Scientist: An isoleucine sits on a strand of this site, with lysines and acidic residues nearby. The target is TsaB from Candidatus Levybacteria, a subunit of the tRNA threonylcarbamoyltransferase complex, and the binder is a nanobody. Numbering runs sequentially along each chain.

The target sequence: MRNLLIIDTSDNKTIKIALEIDGRKEIVISDSKKLKSQTCLITIKQILEKKNLKPEDLSEIKVNKGPGSFTGLRVGISIANTFSHFLKIPVNGRKIGEIEEPVYN

The starting nanobody: QVQLVESGGGLVQPGGSLRLSCAASGSIGGINIMGWYRQAPGEQRESVASMNRGGFTYYADSVKGRFTISRDNAKNTVALQMNSLKPEDTAVYYCHAWVLAGGGAYDYWGQGTQVTVSS

In silico complex, binder last:
């Protein structure tokens, strides 16, 4: 079973989260003006709960690394790297344990 | 790839209305979110309104109650009805598509259409 989490915080005002379960996709857009990290984490939790999944059920993560908003990119990438570290799953197809870096402008 | 073509911009007085339209062509099967961003001079491009394939909508706080997004999934078109326009709505408006393909997400942009709200 392939459970892919896609995180896109490249835009400075919105958060896009997709969850792909064996090819089926669920997508949420959230406004993140003031509390982007917290909003991103809450959105991920909610999309997983809606599908009766726990973070431990994830098999991989994709994160938008840019180009985009400097502040926005750092939020999504930091969260993706943290999930990869604790869940032992790849980010953007990298080896487990390798962190993803942003691409600024 | 995806090509986006906007129309419907122009000059309008405060309190007036405009309707923007955007048509997508090319590899349209992966388009999941369509919407509108705007950019005023010297500012970052910002989200105005978006709609996913299932009809879920997002609106920026500054436009809620005044703007309405609509989407025709069969034709891959999106429209933005802009009512009660204010001078601060003046910007270039860009059509946007967010495409899920190949296990990733990709952004596509139109060329932009100018909206000017001025007395």
């Amino acid at each position: 079973m392939r459970n892919l989490l896609i995180i896109d915080t490249s835009d400075n005002k919105t958060i896009k989260i997709a969850l792909e379960i064996d090819g089926r996709k669920e997508i949420v857009i959230s406004d993140s003006k003031k509390l982007k990290s917290q909003t991103c984490l809450i959105t991920i939790k909610q999309i997983l709960e809606k599908k009766n999944l726990k973070p431990e059920d994830l098999s991989e993560i994709k994160v938008n690394k840019g180009p985009g908003s400097f502040t926005g990119l750092r939020v999504g990438i930091s969260i993706a790297n943290t999930f990869s570290h604790f869940l032992k799953i790849p980010v953007n197809g990298r080896k487990i344990g390798e962190i993803e870096e942003p691409v600024y402008n | 790839q995806v090509q986006l073509v906007e129309s419907g911009g122009g000059l309008v007085q405060p309190g007036g209305s405009l309707r923007l339209s955007c048509a997508a062509s090319g590899s349209i099967g992966g388009i999941n979110i369509m919407g509108w961003y705007r950019q005023a001079p010297g500012e970052q491009r910002e989200s105005v309104a978006s709609m996913n394939r299932g009809g879920f909508t997002y609106y920026a706080d500054s436009v809620k109650g005044r703007f309405t997004i609509s989407r025709d999934n069969a034709k891959n078109t999106v429209a933005l009805q802009m009512n009660s326009l204010k001078p601060e709505d003046t910007a270039v408006y860009y059509c946007h598509a967010w495409v899920l393909a190949g296990g990733g997400a990709y952004d596509y942009w139109g060329q932009g259409t100018q909206v000017t709200v001025s007395s």

Colleague: The structures and binding effects here all come from a model, with nothing measured. Each trial is compared with the baseline, the best design so far.

Scientist: What happens to affinity when the binder's Gly29 is changed to Ser?

Colleague: Predicted affinity holds steady. Neither residue at this CDR1 position makes lasting contact with the target, which may be why it matters little. The baseline keeps Gly29.

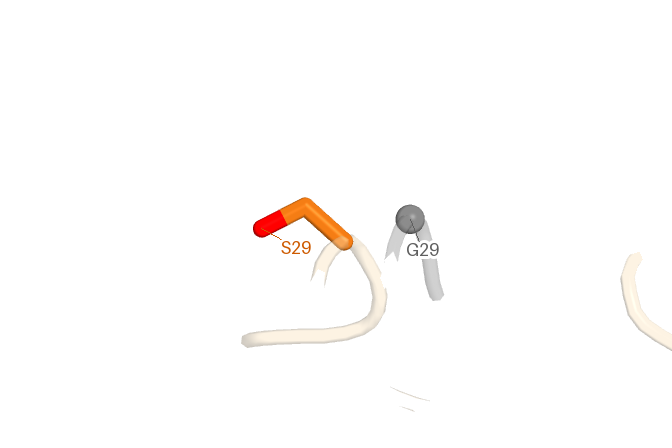
Gly29 to Ser, with the old side chain gray and the new one orange; target residues, blue in these close-ups, are too distant to appear. These views use one predicted model apiece and draw its polar contacts as dashes; some don't hold up in repeat predictions, and the text doesn't count them.

Scientist: Can I order Ile33 to Thr with Trp98 to Gln without worrying about losing binding?

Colleague: No, predicted binding drops sharply. Ile33 in CDR1 rests against the target's Lys16, Ile27 and Ile29. Trp98 in CDR3 lies against target Asp8, Lys16, Ala18 and Ile27, and hydrogen-bonds to Asp8. The variant has no reliable placement. Both replacements are smaller and more polar, so lost nonpolar packing is a likely cause.

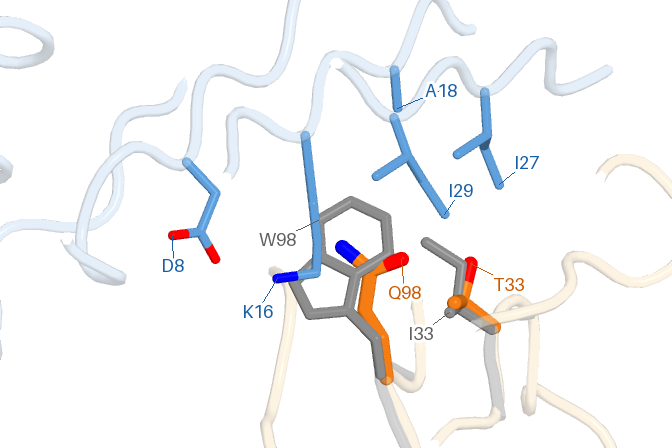
Ile33 to Thr and Trp98 to Gln, overlaid on the earlier pose, with target Asp8, Lys16, Ala18, Ile27 and Ile29.

Scientist: Does the Tyr58 to Met variant retain less affinity than the baseline?

Colleague: Yes, it is predicted to retain less. Tyr58 in CDR2 lies against the target's Thr14 and Asp31. With methionine, the binding position becomes uncertain, perhaps because a flexible chain cannot replace a flat ring with a polar tip.

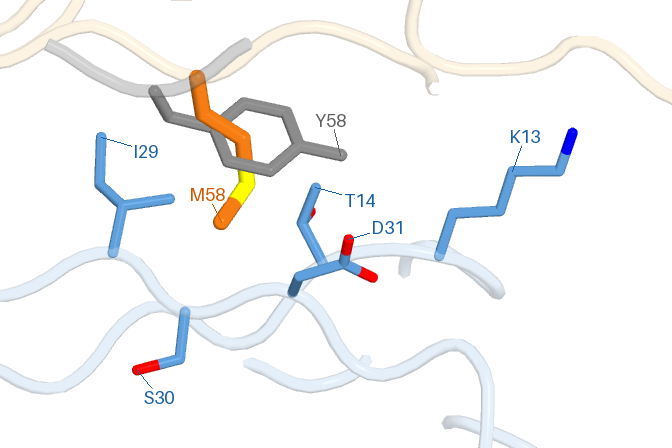
Tyr58 to Met, near target Thr14, Ile29 and Asp31.

Scientist: What does the model predict for complex formation with Ile33 to Glu and Gly103 to Asp?

Colleague: It is predicted to be strongly disfavoured, and no dependable arrangement emerges. Glu33 would bring a charge against the target's Ile27 and Ile29. Gly103 in CDR3 only grazes target Leu4 and Lys62. Either mutation could be responsible.

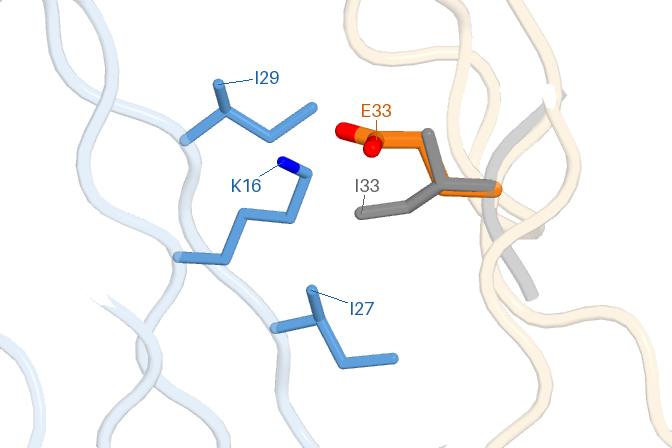
Ile33 to Glu, overlaid on the earlier pose, with target Lys16, Ile27 and Ile29.

Scientist: Is Ile33 to Tyr better, worse or the same as the baseline?

Colleague: Much worse, by prediction, with no convincing docking. Tyrosine offers plenty of nonpolar surface, but its ring may be too large for the space isoleucine fills among target Lys16, Ile27 and Ile29.

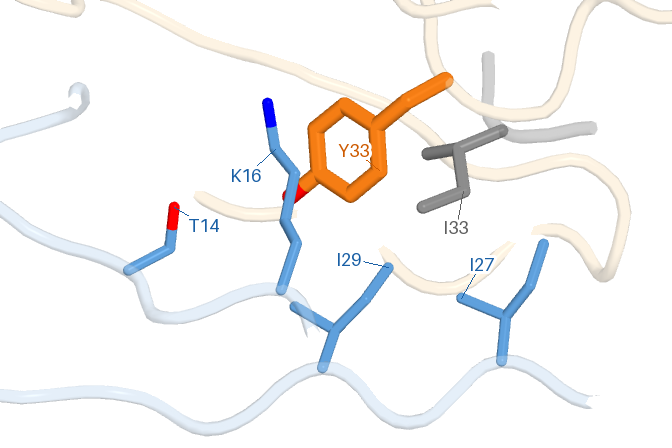
Ile33 to Tyr, near target Thr14, Lys16, Ile27 and Ile29.

Scientist: Does Gly103 to Ala improve binding?

Colleague: No, it makes predicted binding worse, and the placement becomes unreliable. Glycine's faint contact with the target's Leu4 and Lys62 hardly explains that. The loop may need a backbone shape that glycine adopts more easily, or lack room for a methyl group.

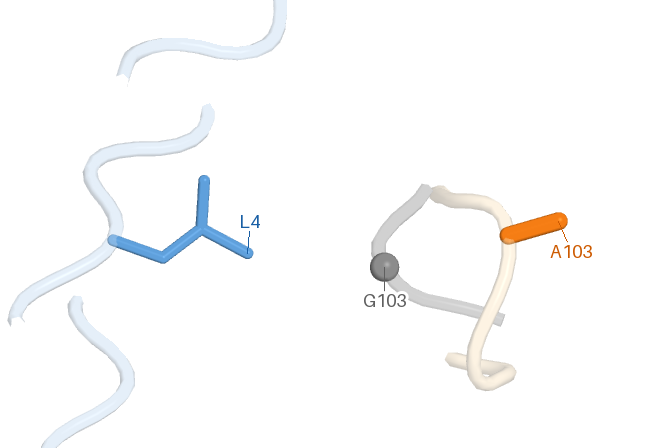
Gly103 to Ala, overlaid on the earlier pose, beside target Leu4.

Scientist: What happens to affinity with Leu100 to Phe and Gly103 to Ser?

Colleague: Predicted affinity falls steeply, and the model cannot settle on a complex. Leu100 in CDR3 sits against the target's Ala18, Lys25 and Ile27, where a ring might be crowded. But Gly103 is replaced too, so the blame cannot be assigned.

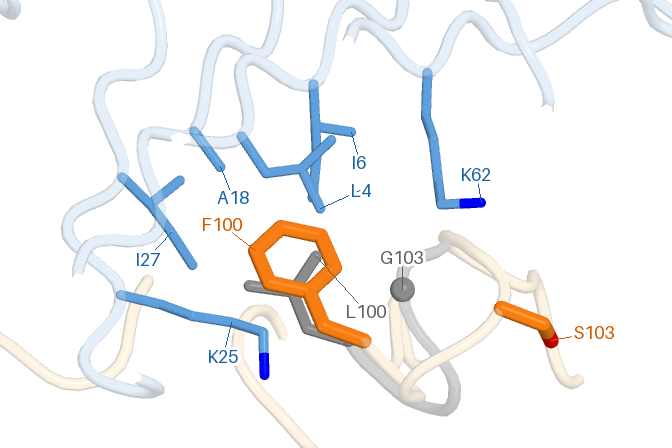
Leu100 to Phe and Gly103 to Ser, near target Leu4, Ala18, Lys25, Ile27 and Lys62.

Scientist: Can I order Tyr58 to Arg without losing binding?

Colleague: No, binding is expected to drop a long way. Arginine could in principle pair with the target's Asp31, but no trustworthy pose appears. As with methionine, losing the ring against target Thr14 and Asp31 seems costly. The original Tyr58 stays.

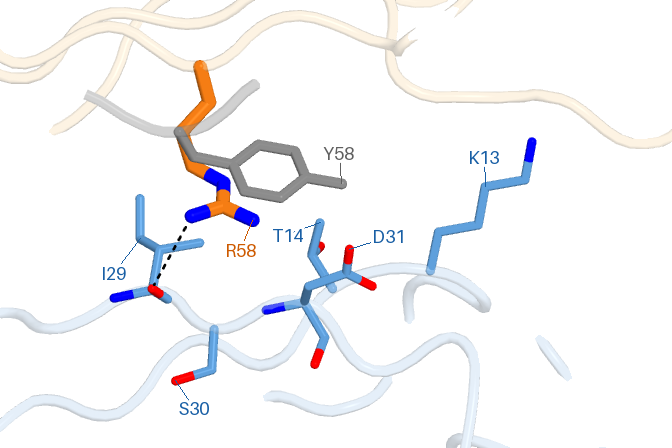
Tyr58 to Arg, near target Lys13, Thr14 and Asp31.

Scientist: Does a variant with Gly103 to Ala and Asp107 to Tyr retain less affinity?

Colleague: Yes, far less in the model, with no clear binding position. Asp107 in CDR3 sits near the target's Asp8, so removing its negative charge might relieve repulsion. Yet the pair fares worse than Ala103 alone, suggesting that tyrosine adds a problem of its own.

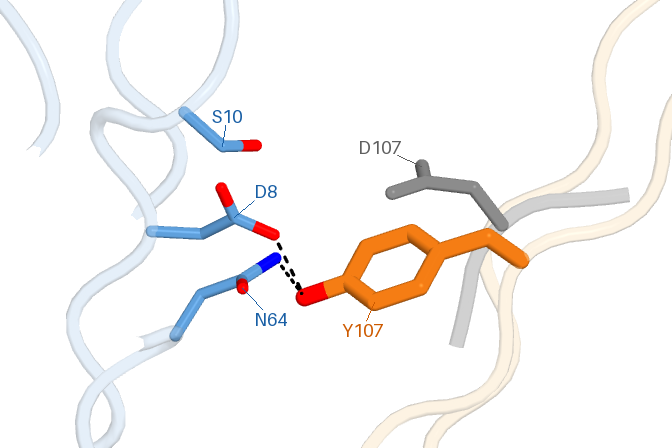
Asp107 to Tyr, near target Asp8, Ser10 and Asn64.

Scientist: What is the forecast for complex formation with Ile28 to Phe and Phe56 to Leu?

Colleague: It is predicted to be favoured. The binder's position 28, in CDR1, has no lasting target contact before or after. In CDR2, Phe56 leans on the target's Ile29, whereas Leu56 meets its Val28. Leucine may fit this nonpolar stretch better, but the trial cannot separate the mutations. Both enter the baseline.

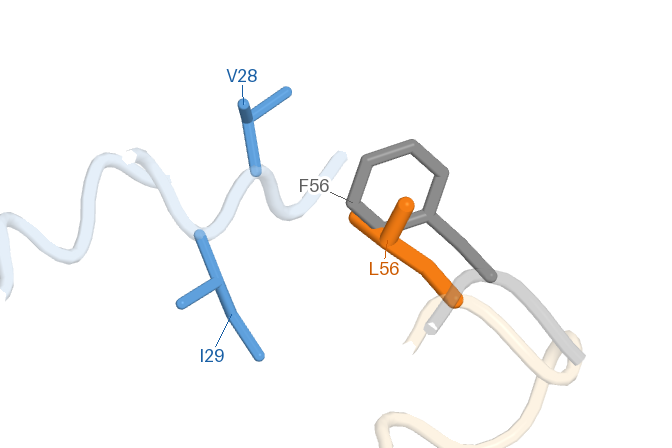
Phe56 to Leu, beside target Val28 and Ile29.

Scientist: Is Asn52 to Leu better, worse or the same as this baseline?

Colleague: Far worse, according to the model, which finds no firm placement. Asn52 in CDR2 only brushes the target's Ile27 and Ile29, and that contact doesn't explain the loss. Leucine looks suited to such neighbours, but it gives up an amide that can form hydrogen bonds.

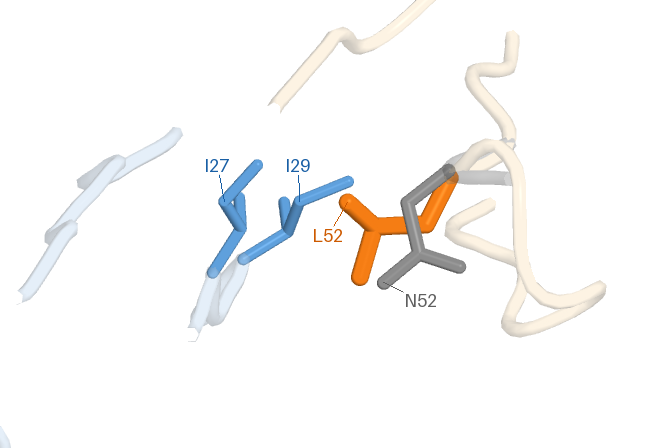
Asn52 to Leu, overlaid on the earlier pose, with target Ile27 and Ile29.

Scientist: Does Leu100 to Val improve binding?

Colleague: Yes, the predicted gain is large. Leu100 touches the target's Ile6, Ala18, Lys25 and Ile27. Val100 keeps only Lys25, but adds a backbone hydrogen bond to it. Meanwhile the binder's Trp98 gains packing against target Ile6 and Ala18, and its Gly103 forms a backbone hydrogen bond to target Lys62. The shorter side chain may let CDR3 settle closer. Val100 joins the baseline.

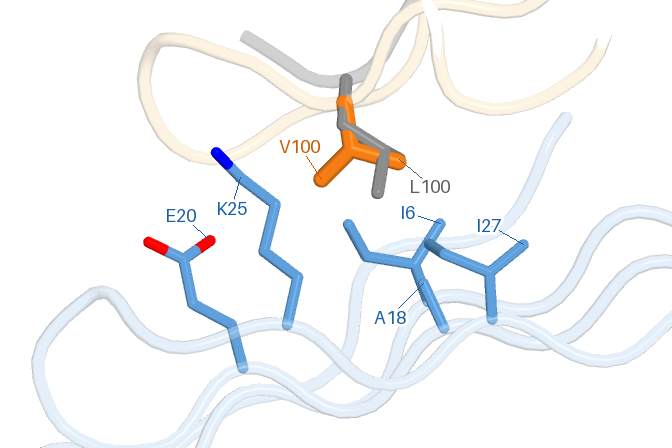
Leu100 to Val, near target Ile6, Ala18, Lys25 and Ile27.

Scientist: What happens to affinity with Ile33 to Thr on its own?

Colleague: Predicted affinity falls heavily, leaving no credible pose even with Trp98 intact. Threonine is branched like isoleucine but shorter and polar, so it probably covers target Lys16, Ile27 and Ile29 poorly. Taken with glutamate and tyrosine, this suggests that both size and nonpolar character matter.

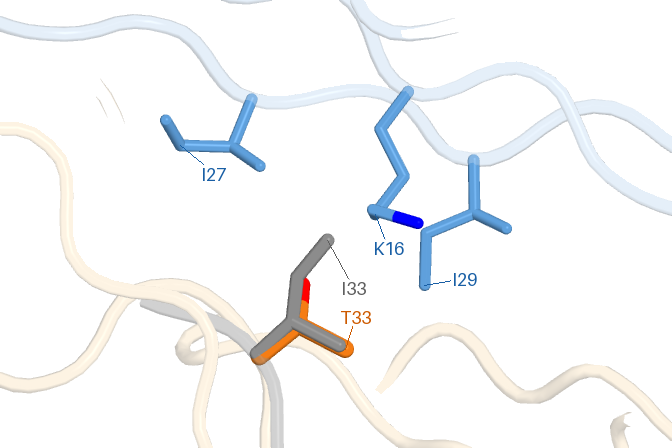
Ile33 to Thr, overlaid on the earlier pose, with target Lys16, Ile27 and Ile29.

Scientist: Can I order Asn32 to Tyr without worrying about binding?

Colleague: No, the model expects a severe drop. Asn32 in CDR1 rests on the target's Ile27, and the variant cannot be placed with confidence. The ring may be too bulky there, or the amide may help shape the loop.

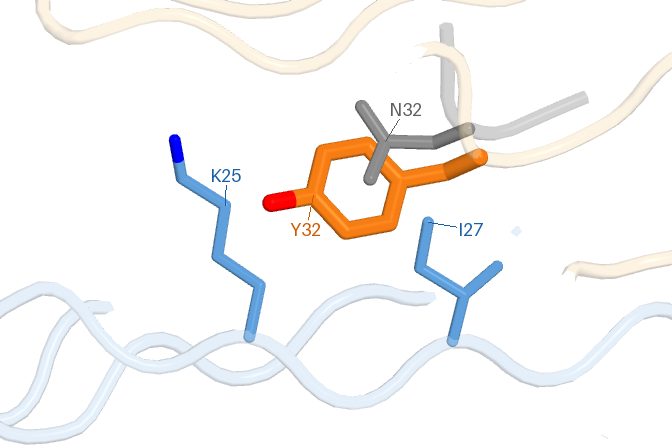
Asn32 to Tyr, near target Lys25 and Ile27.

Scientist: Does Asn32 to Leu with Ser50 to Met retain less affinity than the baseline?

Colleague: Yes, much less is predicted, with no settled docking. Leucine removes the amide beside the target's Ile27, while methionine adds bulk in CDR2, where Ser50 just skims target Ile29. Either could disturb the fit.

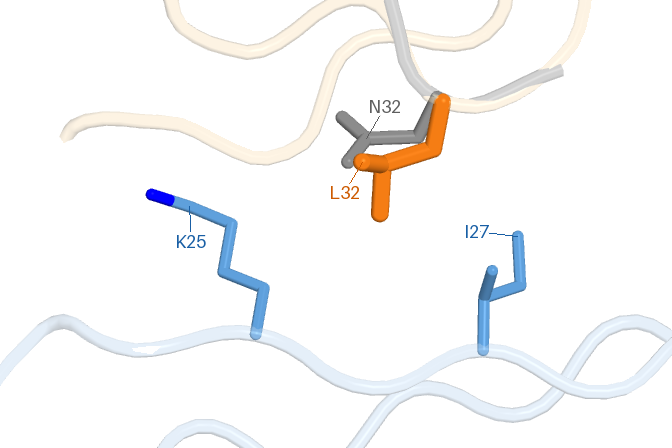
Asn32 to Leu, near target Lys25 and Ile27.

Scientist: How should Asn52 to Ser with Gly103 to Leu affect complex formation?

Colleague: It is predicted to be strongly disfavoured, and the pose is uncertain. In this baseline, Asn52 hydrogen-bonds to the backbone of the target's Ile27, and Gly103 has its backbone bond to target Lys62. Serine may not reach, and leucine may distort the loop, though their effects cannot be separated.

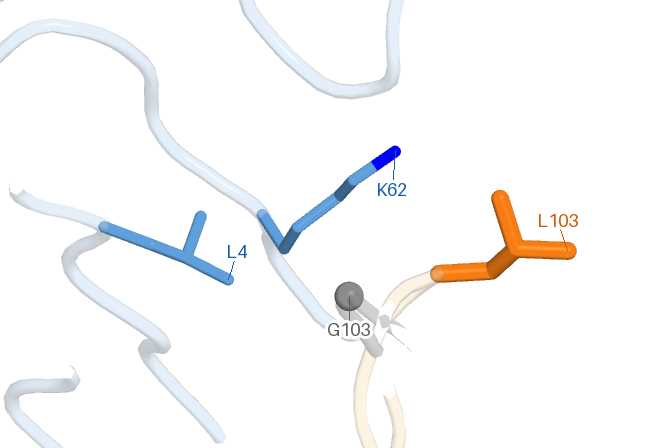
Gly103 to Leu, near target Leu4 and Lys62.

Scientist: Which design comes out best overall?

Colleague: The one carrying Ile28 to Phe, Phe56 to Leu and Leu100 to Val. It is predicted to bind far better than the start, with a confidently modelled interface.

Its sequence: QVQLVESGGGLVQPGGSLRLSCAASGSFGGINIMGWYRQAPGEQRESVASMNRGGLTYYADSVKGRFTISRDNAKNTVALQMNSLKPEDTAVYYCHAWVVAGGGAYDYWGQGTQVTVSS

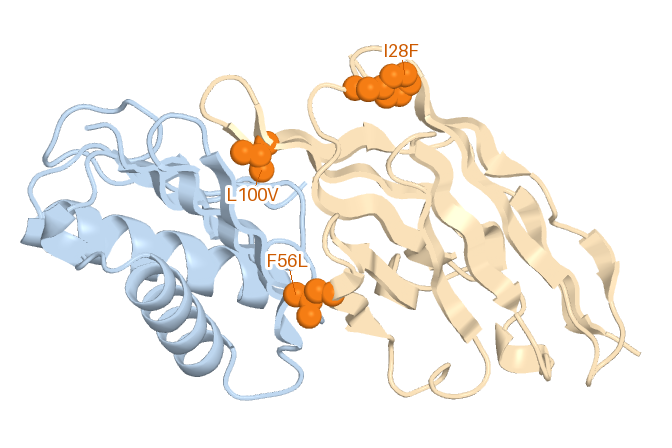
The final complex, with the target pale blue, the binder pale orange and side chains that differ from the start as orange spheres.

Scientist: So what does this target want from a binder?

Colleague: The predictions favour close-fitting nonpolar cover around the target's Ile27. The binder's Ile33 covers target Lys16, Ile27 and Ile29, while its Trp98 spans target Ile6 to Ile27 across the strands and hydrogen-bonds to Asp8, although Trp98 is never changed alone. Binder position 100 prefers a compact valine, and 58 its tyrosine ring. Leu56 against target Val28 is favoured in company with Phe28.

Around that core, the model favours keeping the binder's Asn32, Asn52 and Gly103, with hydrogen bonds from positions 52, 100 and 103 to target Ile27, Lys25 and Lys62. Framework residues Glu46 and Asp61 form salt bridges with target Lys13 and Lys33, though no trial tests them.

The predictions argue against polar or oversized residues at binder position 33, flexible chains at 58, hydrophobic replacements for those asparagines, and side chains at 103.